The target was a STAS/SEC14 domain-containing protein from Hymenobacter: MPIALLSTSEVLDLYHDEENDWLYLDWKGALELANVQEDCQHILTYIGRLGTKKALNDNSHITKISWELVKWVADVYLPATARAGMACVAWVHSQALECRSDVELLLPVADSRPPLLSMFDDVAAAYAWLRSVRLPAAPARR

The starting design was a 78-residue minibinder: MSIKTEAIKKLIDALESGDKDKVREALEEFAKYNTSRPAKKIEDALEYLLKDPNITEEELRRYFSNIKAHVEKLLASQ

Structure prediction before any mutation:
Amino acid sequence: MPIALLSTSEVLDLYHDEENDWLYLDWKGALELANVQEDCQHILTYIGRLGTKKALNDNSHITKISWELVKWVADVYLPATARAGMACVAWVHSQALECRSDVELLLPVADSRPPLLSMFDDVAAAYAWLRSVRLPAAPARR
Amino acid sequence: MSIKTEAIKKLIDALESGDKDKVREALEEFAKYNTSRPAKKIEDALEYLLKDPNITEEELRRYFSNIKAHVEKLLASQ
């Protein structure tokens, strides 16, 4: 299965899964607002460039995440991805229970705002779900 | 019903109302009697949200709704 590395940083390896046509985001370490914003801008650029509508957001290697970052993701970043064309995101939880708890407390899942967000315990479940999602043919940005 | 459980229920009601002042008042009582790790996380998250001068009423209601579900889980575990 071809997977192409698009960019890499201290906290993110960003891939394009070419067969499935989605972004794979392999986050790692302790995430703070200051250390992810440049990576998030790169992700937005690639959504626009590739026209991809799906992302697998892998948090399984994250050890810590700040509430400032979770709130920014919910208020600013996810809406921006939707405006760039992102339709759905499969979110894989951190294996660190405290980190998972911090995300779950502030990041609303039952939000009607795009993108469609679904949470998973592991990459395999996220992968299967993301493959199963059928998207409308009309432009997702409307 | 214990004073601990009553404080949890008051916080749930306040979060449902969406009223920042009601949430602040209920959170004060909640924090007095609910000191477990999950309760402290709830307290800290709400304090963080209430201190944000730029948060909109619509955003705050969404966060309150999500946190209310977690407070309900805490109540169920009593």

The site was a mostly helical surface formed by two stretches of the target, one carrying W67, K71 and D75, the other running from acidic E98 and D102 through hydrophobic L105 and L106 into a loop. The binder faced it with helices 3 and 4 and the loop between them. All structures and binding effects described here were predicted by computation, and none was measured.

Round 1 made the substitution Y48->F in binder helix 3, where the tyrosine lay against target W67 and K71. Predicted affinity was higher, and this became the best design so far. The phenylalanine kept those contacts and added target E68 and L106. Losing the hydroxyl may have let the ring settle more snugly in this version of the interface.

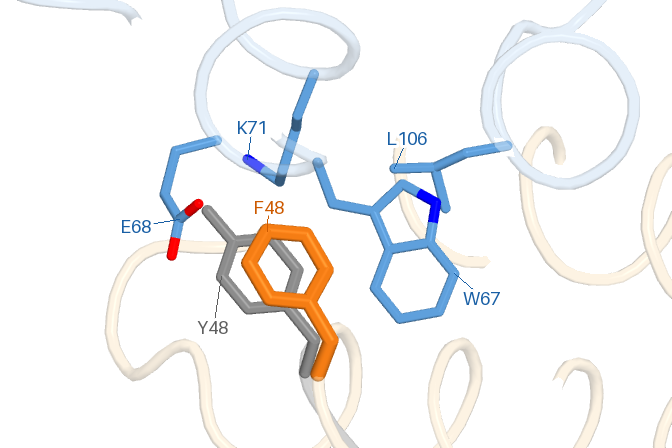
Y48->F beside target W67, E68, K71 and L106, with the old side chain gray, the new one orange and target residues blue. In every panel, a dashed line is a polar contact in that particular model; some don't hold up in repeat predictions, and the text doesn't count them.

Round 2 paired R62->Y with H70->L in helix 4. The arginine formed a salt bridge with target D75 while lying against like-charged R113; the histidine touched target E104 and L105 and hydrogen-bonded to the E104 backbone. Predicted affinity was far lower, and the pair was dropped. No reliable pose emerged, so the loss of those polar bonds is only a plausible cause.

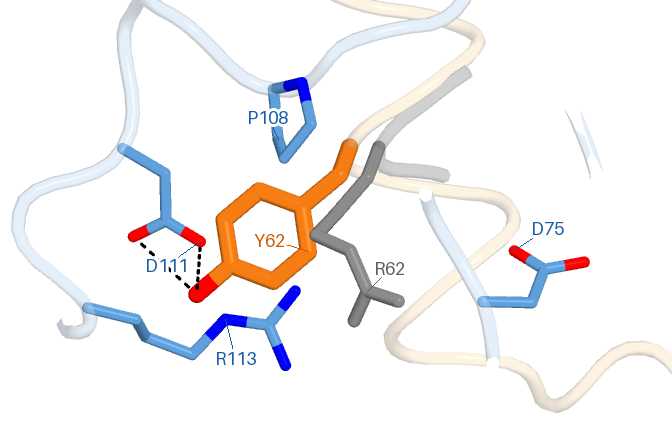
R62->Y with target D75, P108, D111 and R113.

In round 3, I42->P and I67->F replaced binder isoleucines near target L105, which the first grazed and the second rested on. The variant was far inferior by the score and could not be placed on the target with confidence. Proline, which lacks a backbone amide hydrogen, may have disrupted helix 3, or the phenylalanine may have been too bulky.

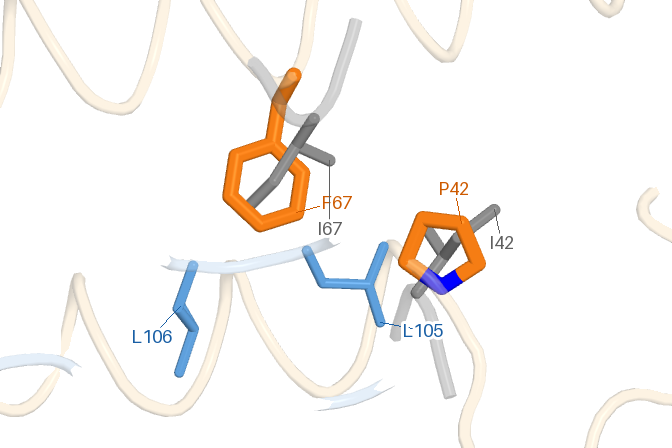
I42->P and I67->F near target L105 and L106.

Round 4 combined L49->W, at a leucine touching target K71 and L106, with H70->Y, at the histidine bonded to the target E104 backbone. Together they were predicted to impair binding severely. The tryptophan kept the leucine's partners, but the tyrosine touched only target L105, and binder I55 came away from target K71. The missing backbone bond and the added bulk were both possible causes.

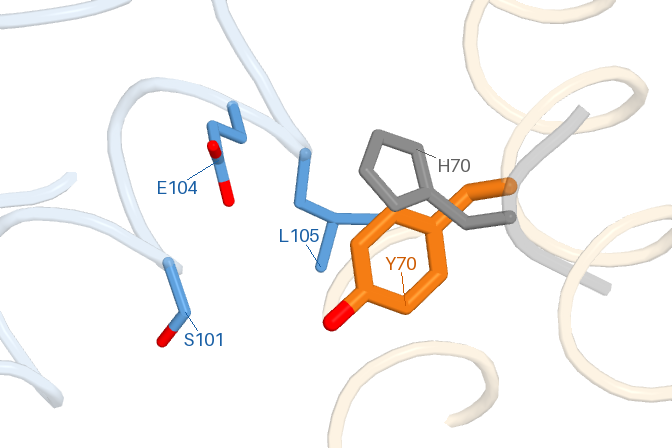
H70->Y with target S101, E104 and L105.

Round 5 tried D44->S alone, at a helix 3 aspartate lying against target W67. Predicted affinity was lower, so the aspartate stayed. The serine made a hydrogen bond to W67, but binder N66 lost its bond to the target L107 backbone and binder I67 left target L105. A local gain may have been paid for along helix 4.

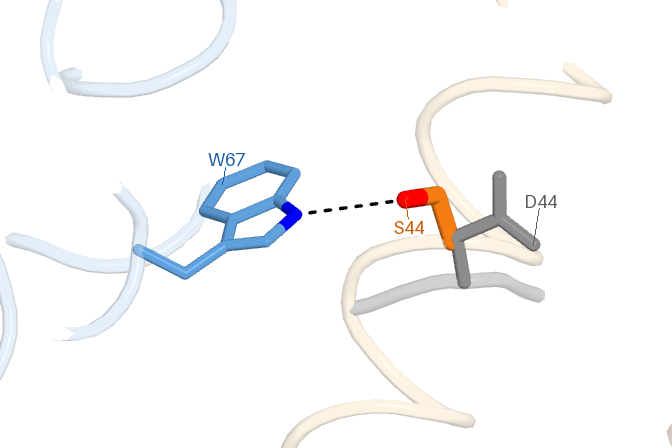
D44->S beside target W67.

Round 6 introduced R37->F in helix 3, replacing an arginine that formed a salt bridge with target E98. Predicted affinity was essentially unchanged, and the best design so far remained that of round 1. The ring lay across target L97, E98 and S101, while some helix 4 contacts lapsed. The new packing apparently about balanced what was lost.

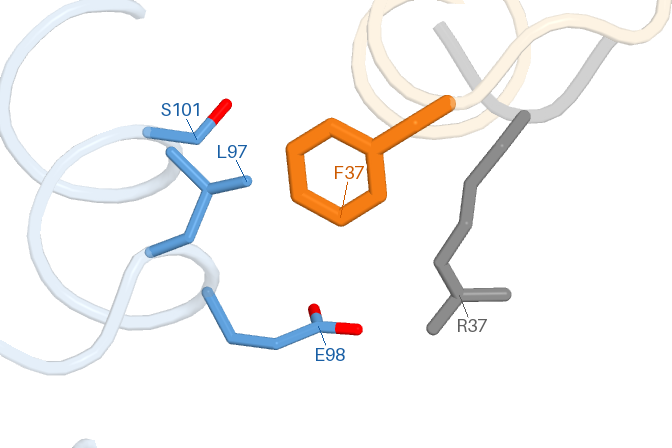
R37->F with target L97, E98 and S101.

Round 7 brought K41->R and E59->Q. The lysine, in helix 3, formed salt bridges with target E98 and D102, bonded to the E98 backbone and touched S101; the glutamate, in helix 4, sat against like-charged target D75. The pair was predicted to improve binding, and both were carried forward. The arginine rested on E98 and kept the bridge to D102, while the glutamine hydrogen-bonded to D75. Turning a repulsion into a hydrogen bond is an attractive explanation, although neither substitution was tested alone.

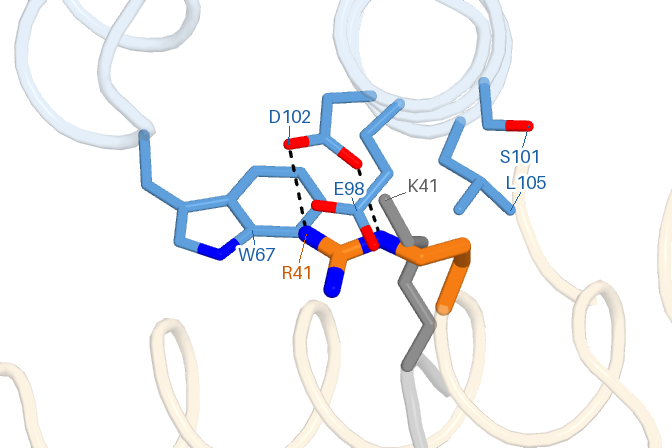
K41->R among target W67, E98, S101, D102 and L105.

Round 8 made R41->I, at the arginine contacting target E98 and D102, and F48->L, at the ring touching target W67, E68 and K71. By the score this was far inferior to the best design so far. It gave no trustworthy pose to inspect, but removing a complementary charge and an aromatic face at once may have left helix 3 poorly anchored.

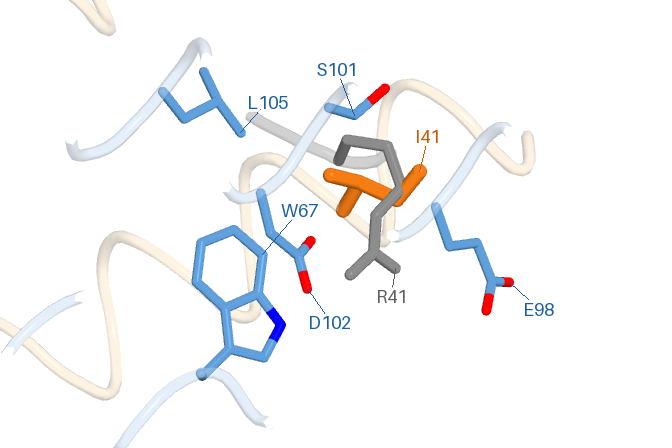
R41->I with target W67, E98, S101, D102 and L105.

In round 9, H70->V came with V71->A. The histidine engaged target E104 and L105, whereas binder V71 had no consistent target contact. Predicted affinity was lower. The new valine at 70 touched only L105, and the alanine made no lasting contact either. Loss of the bond to the E104 backbone again fitted the result, though an effect of the alanine within the binder could not be excluded.

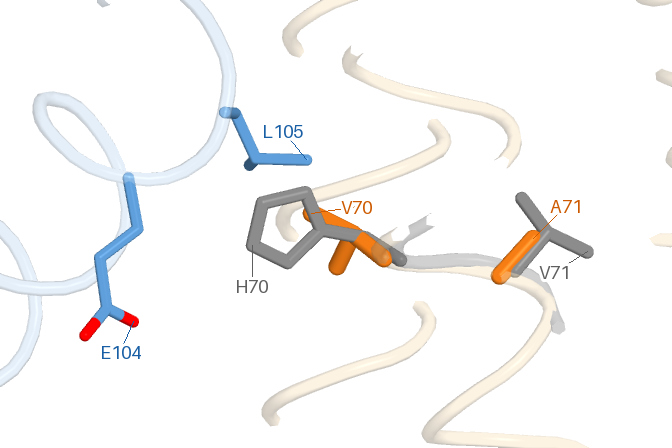
H70->V and V71->A with target E104 and L105.

Round 10 combined R41->L with the reversion Q59->E, replacing the side chains that met target E98 and D102, and target D75, respectively. A large impairment of binding was predicted. The leucine touched only target S101, and the glutamate, despite a salt bridge to target K71, was back against D75. Poorer charge matching at both acidic patches was the likely reason.

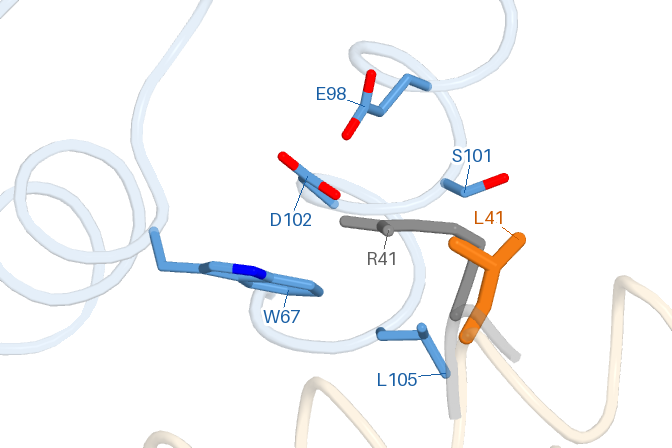
R41->L among target W67, E98, S101, D102 and L105.

Round 11 tested D52->L and R62->F. The loop aspartate formed a salt bridge with target K71, and the arginine formed one with target D75. Predicted affinity was much lower. The binder shifted, placing the leucine on target D75 and the phenylalanine on target P108 and A110, while binder F48 lost target W67 and E68. One or both salt bridges had probably helped hold the helices in register.

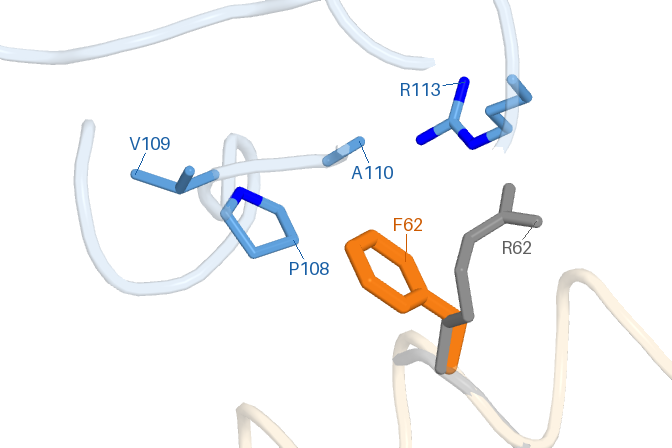
R62->F with target P108, V109, A110 and R113, shown with the designs superimposed.

Round 12 put R41->Q at the arginine facing target E98 and D102, and L49->R at the leucine touching target K71 and L106. The result was far inferior by the score, and its placement was uncertain. Glutamine could not supply the charge for a salt bridge, and an arginine at 49 would presumably sit badly beside a lysine and a leucine.

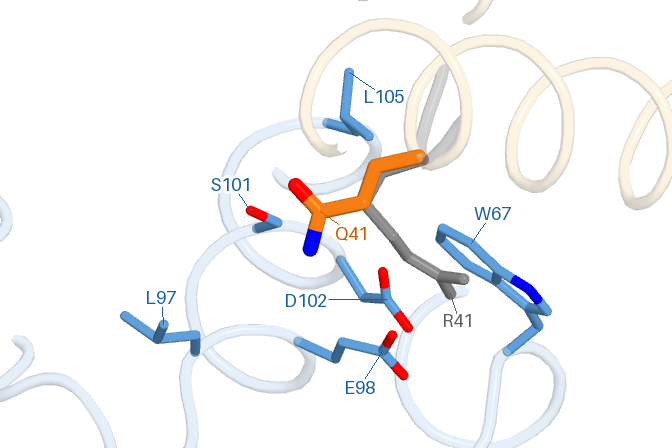
R41->Q, overlaid on the earlier pose, with target W67, L97, E98, S101, D102 and L105.

Round 13 made the single substitution F48->M, at the ring lying on target W67, E68 and K71. It was predicted to impair binding greatly. Methionine still reached W67 and K71 but not E68, and binder L49 lost target L106. The size of the effect suggested that a flexible chain could not stand in for a flat, rigid ring beside the tryptophan.

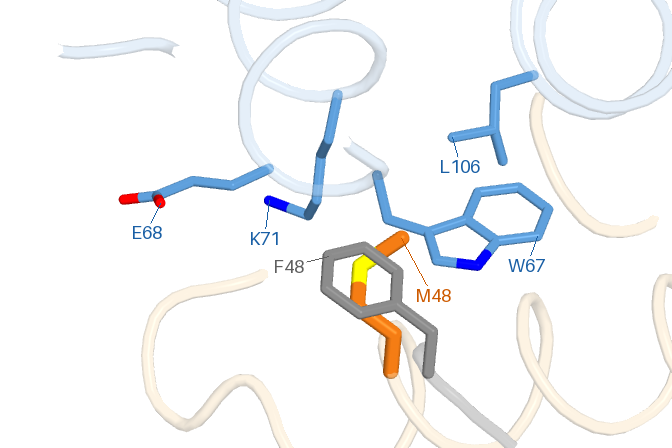
F48->M beside target W67, E68, K71 and L106.

Round 14 applied R37->F and D44->S together. By now the arginine only brushed target E98, and the aspartate both touched and hydrogen-bonded to target W67. The combination was superior by the score and became the best design so far. The phenylalanine covered target L97, E98 and S101, and the serine preserved the W67 interactions. Binder R41 gained a salt bridge to E98, and binder N66 recovered its bond to the target L107 backbone.

Earlier, these substitutions had separately been neutral and unfavorable. With R41 and Q59 in place, position 37 no longer had a salt bridge to give up, which may have made the ring a net gain. Whether the new background or the pairing itself made the difference remained open.

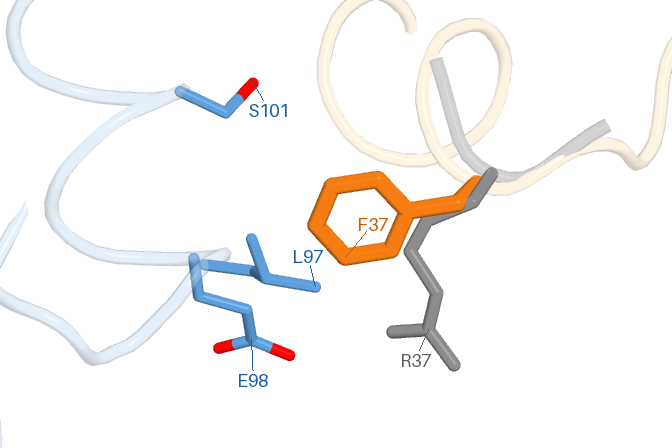
R37->F beside target L97, E98 and S101.

Round 15 restored the original tyrosine with F48->Y, where the phenylalanine touched target W67, E68 and K71. The two designs were about level by the score, and F48 was retained. The tyrosine reached the same residues, including E68, which it had missed in the starting design. The advantage of phenylalanine in round 1 therefore seemed to depend on its surroundings, with the ring mattering more than the hydroxyl.

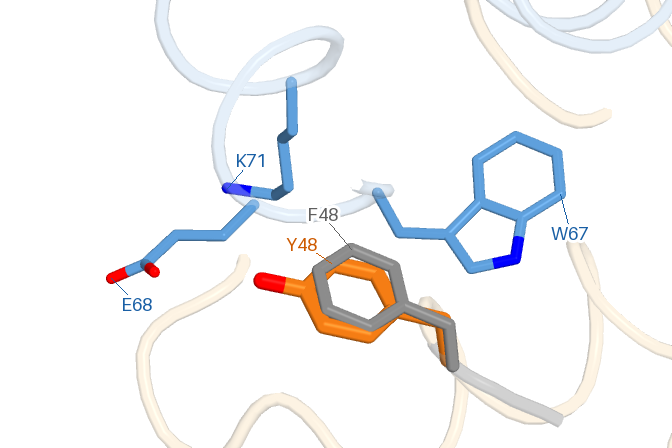
F48->Y with target W67, E68 and K71.

Round 16 joined I42->Y, at the isoleucine just reaching target L105, with S44->V, at the serine bonded to target W67. Predicted affinity was far lower, with no dependable pose from which to read contacts. A valine side chain cannot make that hydrogen bond, and the tyrosine may have disturbed the binder's own packing, but both explanations were conjecture.

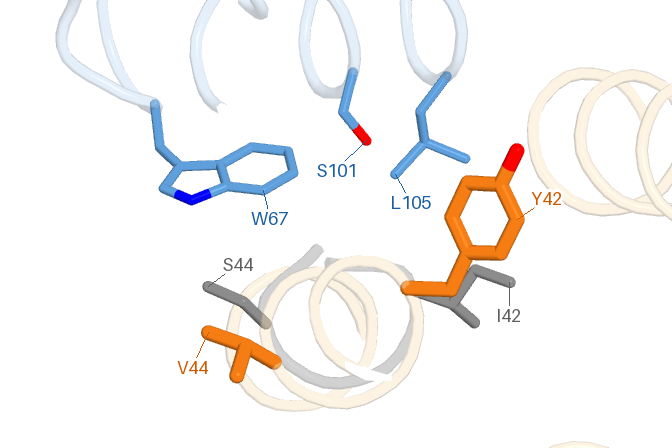
I42->Y and S44->V near target W67, S101 and L105.

Round 17 made F37->Q and R41->H. The ring lay over target L97, E98 and S101, and the arginine formed salt bridges with target E98 and D102. The pair was predicted to impair binding heavily. The glutamine found no stable partner, while the histidine touched E98 and S101 and hydrogen-bonded to D102 without any salt bridge. A shorter, mostly neutral side chain probably served this acidic patch poorly, and the lost ring may have added to the cost.

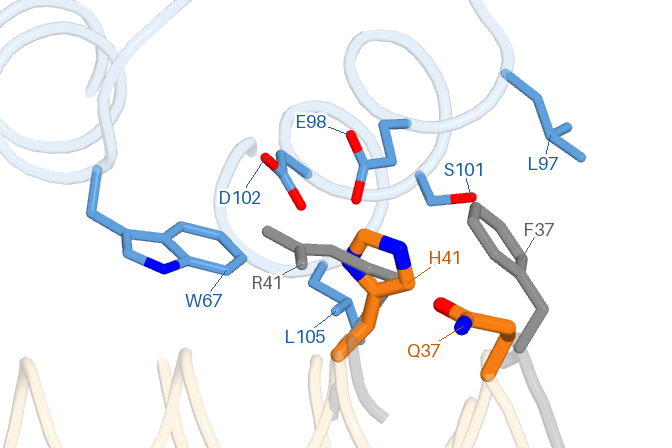
F37->Q and R41->H with target W67, L97, E98, S101, D102 and L105.

The best design overall was that of round 14, carrying R37->F, K41->R, D44->S, Y48->F and E59->Q. Its predicted affinity was far higher than that of the starting design, and its interface was modelled with confidence.

Its sequence was: MSIKTEAIKKLIDALESGDKDKVREALEEFAKYNTSFPAKRIESALEFLLKDPNITEEQLRRYFSNIKAHVEKLLASQ

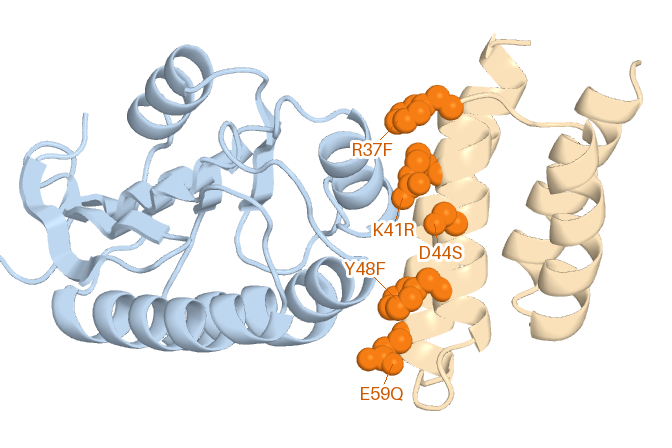
The whole final complex, with the target pale blue, the binder pale orange and the side chains that differ from the start as orange spheres.

On binder helix 3, the predictions favored an aromatic ring at 48 against target W67, E68 and K71, with phenylalanine and tyrosine about equal in the final setting. They favored a long, positive side chain at 41 for target E98 and D102: every variant lacking one fared far worse, though each also carried a second substitution. Phenylalanine at 37, over target L97, and serine at 44, bonded to target W67, helped as a pair once R41 and Q59 were present.

Across the loop and helix 4, the preferred design matched charges and hydrogen bonds. Binder D52 paired with target K71, neutral Q59 and positive R62 met target D75, and H70 bonded to the target E104 backbone. Binder Y63, lying among target K71, A74, D75 and L106, and binder N66, bonded to the target backbone at E104, L105 and L107, looked central but were never varied.

The clearest thing to avoid was giving up the ring at 48. On the weaker evidence of paired substitutions, the predictions also disfavored an acid at 59, hydrophobic replacements at 52, 62 or 70, proline or tyrosine at 42, and bulkier residues in place of binder L49 and I67.